Student: The target is a DUF2116 family Zn-ribbon domain-containing protein from Hymenobacteraceae, possibly just one domain of it. Its site consists mainly of strands and adjoining loops.

Target sequence: METKGKHCGHCGEPLAGRADKKFCSDQCRARSGNQRKLQDRGERAMRDINLVLRRNRQILQRFSPEGKTTLRREALSLAGFDFRYLTHLYRTQKGNTYHFCYDYGYLLLPEEKVLIVNHQAYMER

Starting nanobody: QVQLVESGGGLAKPGGSLRLSCVATGTAFDTLIMGWYRQAPGKDRELVAEIVEDFPPDYADSVKGRFTISRDDAKNAVYLQMSDLKSEDTAVYYCNIIGKLLDDPSGRLYSYWGQGTRVTVSS

Predicted starting complex, target first:
């Protein structure tokens, strides 16, 4: 249907000049590009963060297939676990705080160890 | 600080039983993990059994169905009931308790180990 741009792609003003012209000025061209970049940045950030969280969960699950495991902290680091990303915290009645990536979580232990747990039904309360 | 005193080791025959005890004394302590490890001559220390908070106990494959870990919070104690003993169970058994000191406002977790109690299984 549209064969040629008739209006500026950013401000909507009528275009004059070459048939292949898409913006009325270099300023509108830059503003349109910047607006699209801002919108795309938000979507990319959400996707990238979720990929890290999913990878973190897969690493925890791989080391703890039965849902509870103690291992060396360095094993998580070598597998590529990113300690900066978590979905939520769960604080037990005794005040221990687990860091969860979806349905798997961890707690840092003394002597460079880590405790991995899976989500338990009582943790939903 | 916290001291762990282990007892109950000794000599047993194959098929026999022993009960290990570990009692924590000293500063008031809120436990997160209570466990038993063992180290046979020439081998690395390995986990035998542990209790983490209210999760079901976990056991090494080599002892499943033969050993039972339990705890008595009133006595600050953890036990290992060993049944159907085999020669490969011969080792020094160590108690490990991880938890928080009740008088430490930082909430830091501390790890304490017992001195070890020897178990020898021979015919």
């Amino acid at each position: 249907m549209e064969t040629k741009g008739k209006h500026c792609g950013h401000c909507g003003e009528p275009l004059a000049g070459r048939a292949d012209k898409k913006f009325c000025s270099d300023q509108c061209r830059a503003r349109s590009g910047n607006q699209r970049k801002l919108q795309d940045r938000g979507e990319r950030a959400m996707r990238d963060i979720n990929l890290v969280l999913r990878r973190n969960r897969q690493i925890l699950q791989r080391f703890s297939p039965e849902g509870k495991t103690t291992l060396r902290r360095e094993a998580l680091s070598l597998a590529g676990f990113d300690f900066r990303y978590l979905t939520h915290l769960y604080r037990t009645q005794k005040g221990n705080t687990y860091h969860f990536c979806y349905d798997y979580g961890y707690l840092l232990l003394p002597e460079e160890k880590v405790l991995i747990v899976n989500h338990q039904a009582y943790m939903e309360r | 600080q916290v001291q762990l005193v282990e007892s109950g080791g000794g000599l047993a025959k194959p098929g026999g039983s022993l009960r290990l005890s570990c009692v924590a004394t000293g500063t008031a302590f809120d436990t997160l993990i209570m466990g038993w490890y063992r180290q046979a001559p020439g081998k690395d220390r390995e986990l035998v059994a542990e209790i983490v908070e209210d999760f079901p106990p976990d056991y090494a494959d080599s002892v499943k169905g033969r050993f039972t870990i339990s705890r008595d919070d009133a006595k600050n104690a953890v036990y290992l009931q060993m049944s159907d003993l085999k020669s490969e169970d011969t080792a020094v058994y160590y108690c490990n308790i991880i938890g928080k000191l009740l008088d430490d406002p930082s909430g830091r977790l501390y790890s304490y180990w017992g001195q070890g109690t020897r178990v020898t299984v021979s015919s």

Tutor: Every structure and binding effect here is a prediction, with nothing measured. Numbering runs sequentially along each chain, without an antibody scheme, and all substitutions are in the nanobody, whose binding loops are CDR1, CDR2 and CDR3.

Student: What happens with p.Leu32Phe and p.Ile33Met in CDR1, plus p.Asp58Ser in CDR2?

Tutor: Predicted binding is improved, making this mutant the current lead. Leu32 rests against target Leu107, while the larger Phe32 also reaches Asn96, Leu109 and Leu115. Met33 keeps target Leu109 and adds Thr70. Ser58 replaces a salt bridge to target Lys68 with a hydrogen bond. Fuller coverage of the leucine patch may help, but no substitution is isolated.

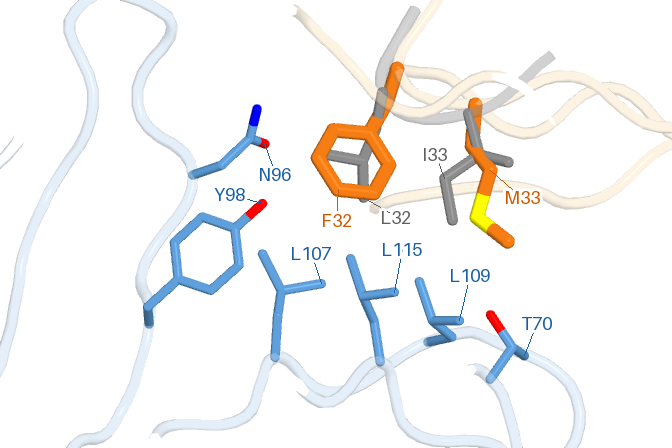
p.Leu32Phe and p.Ile33Met near target Thr70, Leu107, Leu109 and Leu115, with old side chains gray, new ones orange and target residues blue. Dashes in these pictures mark polar contacts in a single prediction; some don't hold up in repeat predictions, and the text doesn't count them.

Student: And p.Lys100Asp with p.Leu109Met, in CDR3?

Tutor: That pair comes out behind in the prediction. Lys100 hydrogen-bonds to target Asn96 and the backbone of Lys94 and Gly95, whereas the short, acidic Asp100 finds no lasting partner. Met109 adds target Asn96 and Leu107 to its Pro110 contact, but Met33 loses target Thr70. The added packing apparently cannot compensate.

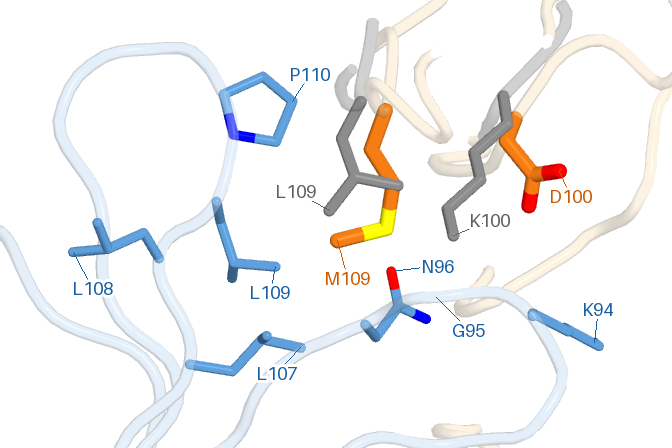
p.Lys100Asp and p.Leu109Met near target Lys94, Gly95, Asn96 and Pro110.

Student: What about p.Phe29Leu in CDR1 and p.Glu50Asp in CDR2?

Tutor: They bring a predicted gain, and both are carried forward. Neither residue at position 29 steadily touches the target. The shorter Asp50 keeps the salt bridge to target Lys68. Positions 50 and 33 lose target Thr70, while binder Phe55 gains target Met123. These contacts do not clearly explain the gain.

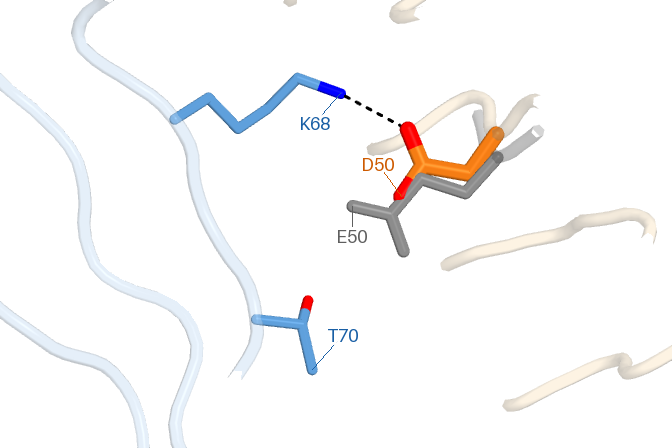
p.Glu50Asp beside target Lys68 and Thr70.

Student: How does p.Asp54Gly in CDR2 fare?

Tutor: It is predicted to bind more tightly and becomes the current lead. Asp54 lies against target Tyr122, whereas Gly54 hydrogen-bonds to it through the backbone. Neighbouring Glu53 trades a hydrogen bond to target Tyr98 for packing and a salt bridge with Lys94. Glycine's flexibility may allow this rearrangement.

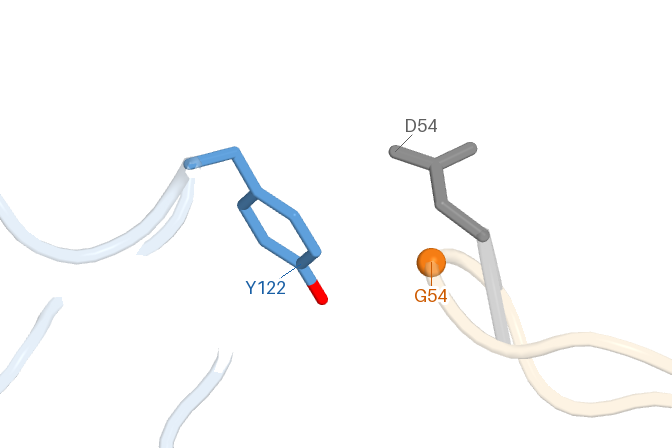
p.Asp54Gly beside target Tyr122.

Student: What of p.Phe32Leu in CDR1 with p.Glu53Arg in CDR2?

Tutor: Predicted binding is greatly reduced, and the nanobody sits differently. Leu32 now meets target Ala75 and Leu78, and Arg53 only grazes Leu78. Removing the ring from the leucine patch and turning target Lys94's acidic partner positive could each destabilize the earlier arrangement.

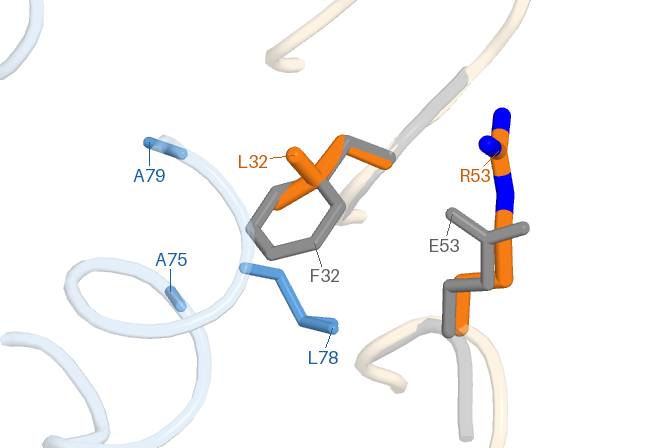
p.Phe32Leu and p.Glu53Arg near target Ala75, Leu78 and Ala79, with the old binder overlaid on the new pose.

Student: And p.Phe32Ile, p.Ser58Asn and p.Tyr110His, one in each loop?

Tutor: That gives a large predicted loss. Ile32 retains target Asn96 but leaves the leucines, and Asn58 loses the hydrogen bond to target Lys68. Binder position 110 skims target Pro110 either way. Phe55 gains target Tyr98, but Met33 loses target Leu109, and Ser111 and framework Trp113 lose target Glu111. This again suggests, without proving, that the ring matters.

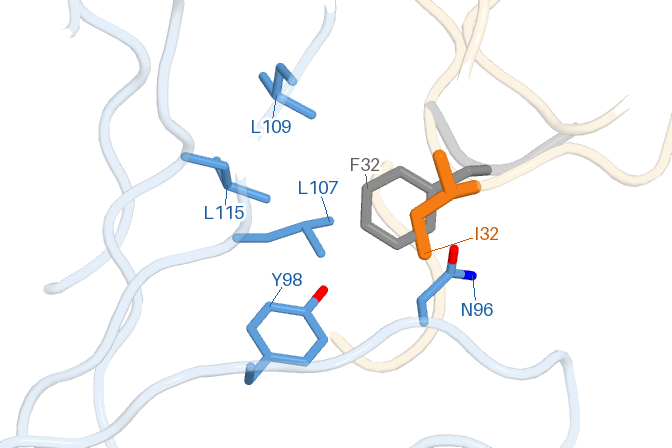
p.Phe32Ile near target Asn96, Leu107, Leu109 and Leu115.

Student: What does p.Ile98Phe do in CDR3?

Tutor: It comes out far behind in the prediction. Ile98 sits against target Pro110, and with phenylalanine the nanobody cannot be placed reliably. The space may be too tight for an aromatic ring.

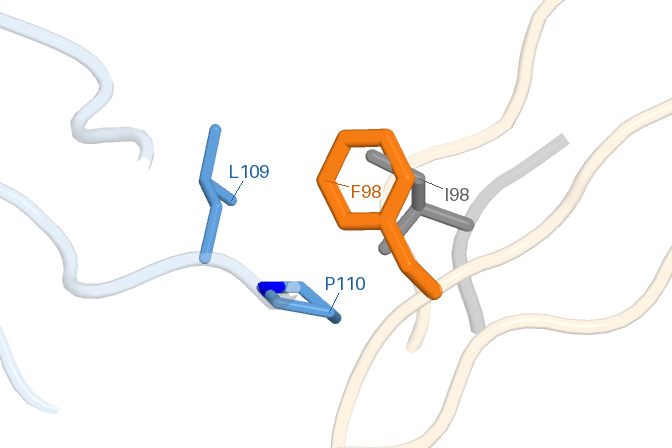
p.Ile98Phe beside target Leu109 and Pro110.

Student: And p.Leu109Ile, in the same loop?

Tutor: This mutant is predicted to bind much more weakly. Binder Leu109 also contacts target Pro110, but its isomer yields no dependable complex. Isoleucine branches closer to the backbone, so shape may matter here, though the contacts do not explain so large an effect.

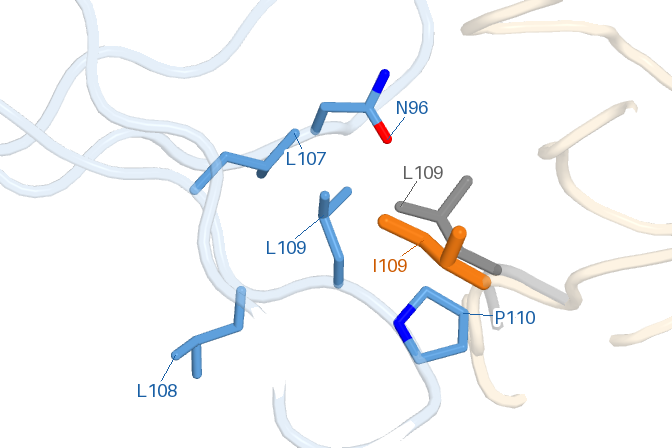
p.Leu109Ile near target Asn96, Leu107 and Pro110.

Student: How about p.Phe32Tyr in CDR1 with p.Phe55Ser in CDR2?

Tutor: Predicted binding is sharply reduced, with no trustworthy placement. In the current lead, Phe32 covers the leucine patch and Phe55 lies against target Lys68, Val117, Gln120 and Met123. Tyrosine may bring a hydroxyl into greasy surroundings, while serine removes a broad packing surface. Either could be responsible.

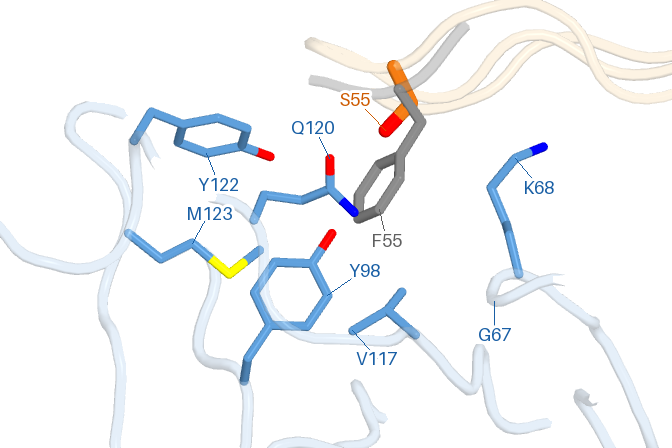
p.Phe55Ser overlaid on the earlier pose, near target Lys68, Val117, Gln120 and Met123.

Student: What follows from p.Asp50Ile and p.Ser58Thr in CDR2?

Tutor: A predicted loss. Thr58 preserves the hydrogen bond to target Lys68, but uncharged Ile50 only brushes that lysine. Glu53 also loses packing against target Lys94, and Ser111's packing and Trp113's hydrogen bond with target Glu111 disappear. Losing Asp50's salt bridge is a plausible cause.

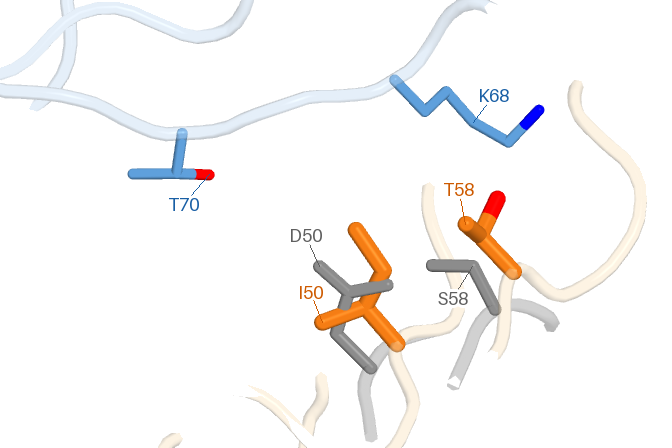
p.Asp50Ile and p.Ser58Thr beside target Lys68 and Thr70.

Student: And p.Asp30Tyr in CDR1 with p.Gly54Phe in CDR2?

Tutor: The prediction puts them far behind, without a convincing complex. Tyrosine cannot reproduce Asp30's salt bridge to target Lys94, and phenylalanine may disturb the backbone shape that lets Gly54 bond to target Tyr122. Their effects cannot be separated.

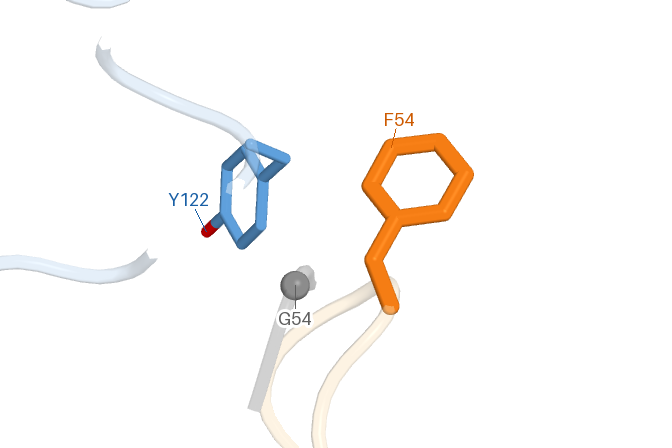
p.Gly54Phe overlaid on the earlier pose, beside target Tyr122.

Student: What about p.Val52Glu in CDR2 and p.Ser111Tyr in CDR3?

Tutor: The predicted loss is large, and the binding arrangement is uncertain. Val52 nestles against target Lys68 and Leu115, while Ser111 touches target Pro110 and hydrogen-bonds to Glu111. Glutamate might bury a charge beside the leucine, and tyrosine might crowd a spot that serine fits.

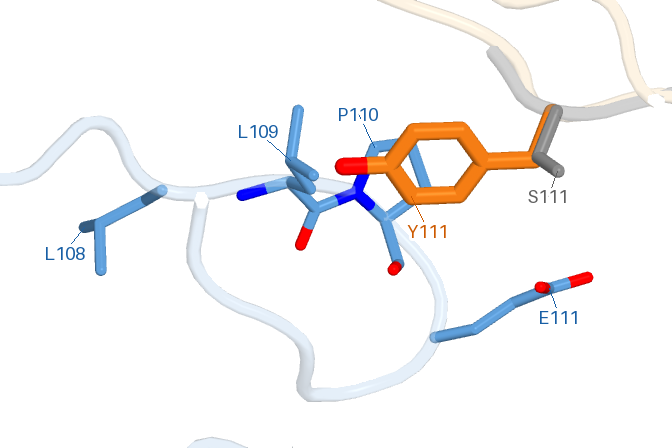
p.Ser111Tyr overlaid on the earlier pose, near target Pro110 and Glu111.

Student: How do p.Glu53Trp and p.Pro56Gln in CDR2 fare with p.Ile98Val in CDR3?

Tutor: Together they are predicted to bind more weakly. Trp53 spreads over target Thr92, Gln93, Lys94 and Tyr122 but gives up the salt bridge. Position 56 still hardly meets target Lys68, and Val98 keeps target Pro110. Asp30 loses packing with target Lys94, as does Phe32 with target Leu109. Broader contact at one position need not improve the whole interface.

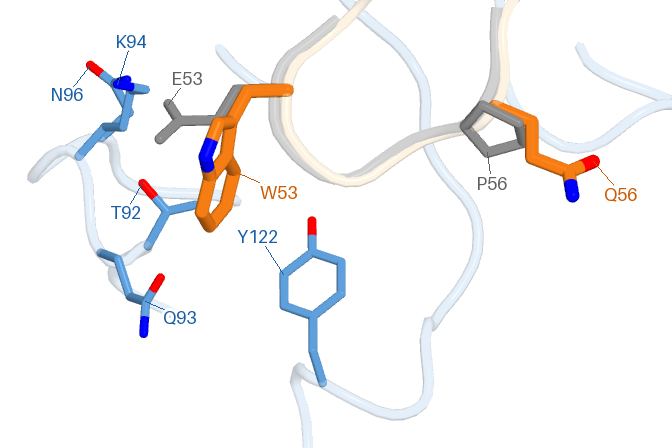
p.Glu53Trp and p.Pro56Gln with target Thr92, Gln93, Lys94 and Tyr122.

Student: And p.Ser58Arg alone, in CDR2?

Tutor: Predicted binding is greatly reduced, and no reliable pose emerges. Ser58 hydrogen-bonds to target Lys68, so a long, positive arginine there probably crowds or repels the lysine.

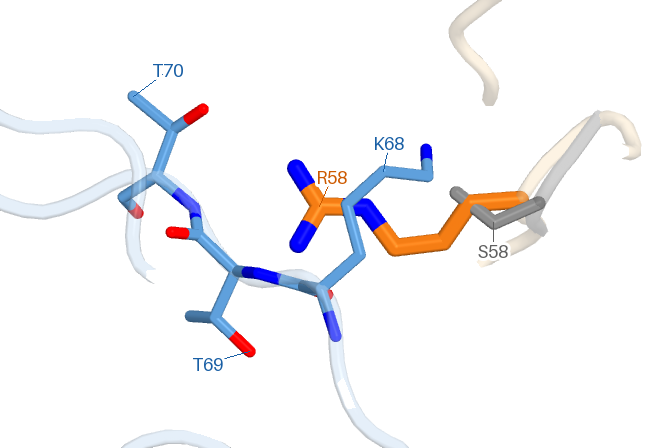
p.Ser58Arg overlaid on the earlier pose, near target Lys68 and Thr70.

Student: What happens with p.Glu53Gln in CDR2 and p.Ser111Lys in CDR3?

Tutor: This mutant falls far behind in the prediction, its placement unresolved. Neutral glutamine cannot form Glu53's salt bridge with target Lys94. Lysine could in principle pair with target Glu111, but may be too long to replace serine's close hydrogen bond.

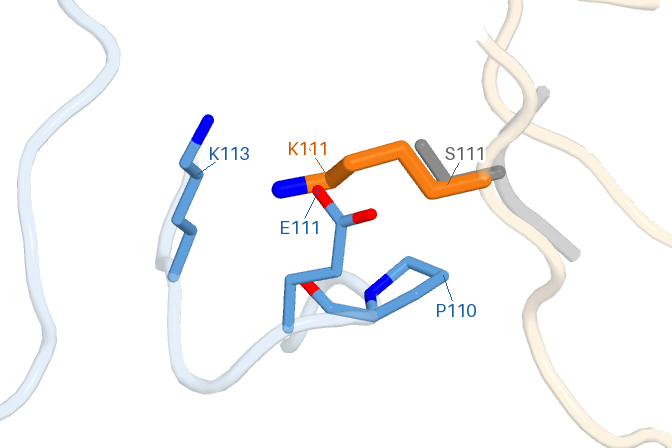
p.Ser111Lys overlaid on the earlier pose, near target Pro110, Glu111 and Lys113.

Student: Which design is best overall?

Tutor: The one carrying p.Phe29Leu, p.Leu32Phe, p.Ile33Met, p.Glu50Asp, p.Asp54Gly and p.Asp58Ser. It comes out far ahead of the start in the prediction, with moderate confidence in its interface.

Its sequence: QVQLVESGGGLAKPGGSLRLSCVATGTALDTFMMGWYRQAPGKDRELVADIVEGFPPSYADSVKGRFTISRDDAKNAVYLQMSDLKSEDTAVYYCNIIGKLLDDPSGRLYSYWGQGTRVTVSS

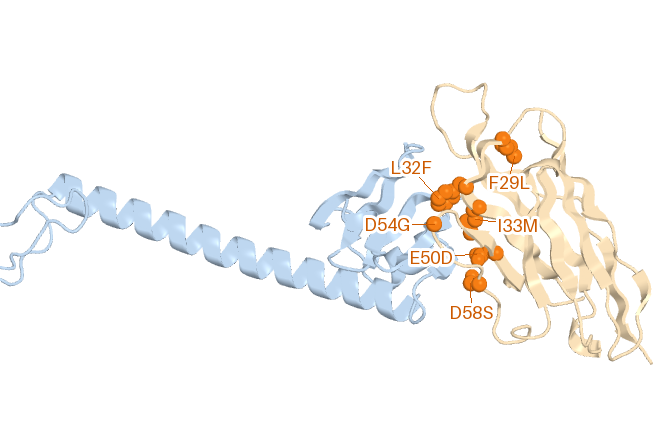
The whole final complex, with the target pale blue, the binder pale orange and side chains that differ from the start as orange spheres.

Student: So what does this target want from a binder?

Tutor: The predictions favor closely fitted hydrophobic side chains: Phe32 on target Leu107, Leu109 and Leu115, supported by Met33 and Val52; Phe55 against target Val117 and Met123; and binder Ile98 and Leu109 on target Pro110.

They also favor partners for the target's charges. Binder Asp30 and Glu53 pair with Lys94, Asp50 and a small polar Ser58 meet Lys68, and Ser111 and Trp113 hydrogen-bond to Glu111. Gly54 offers its backbone to target Tyr122.

Single substitutions argue against phenylalanine at 98, isoleucine at 109 and arginine at 58. Less directly, combined substitutions argue against replacing Phe32 or Phe55, removing the acids or binder Lys100, charging position 52, or adding bulk at 54 or 111.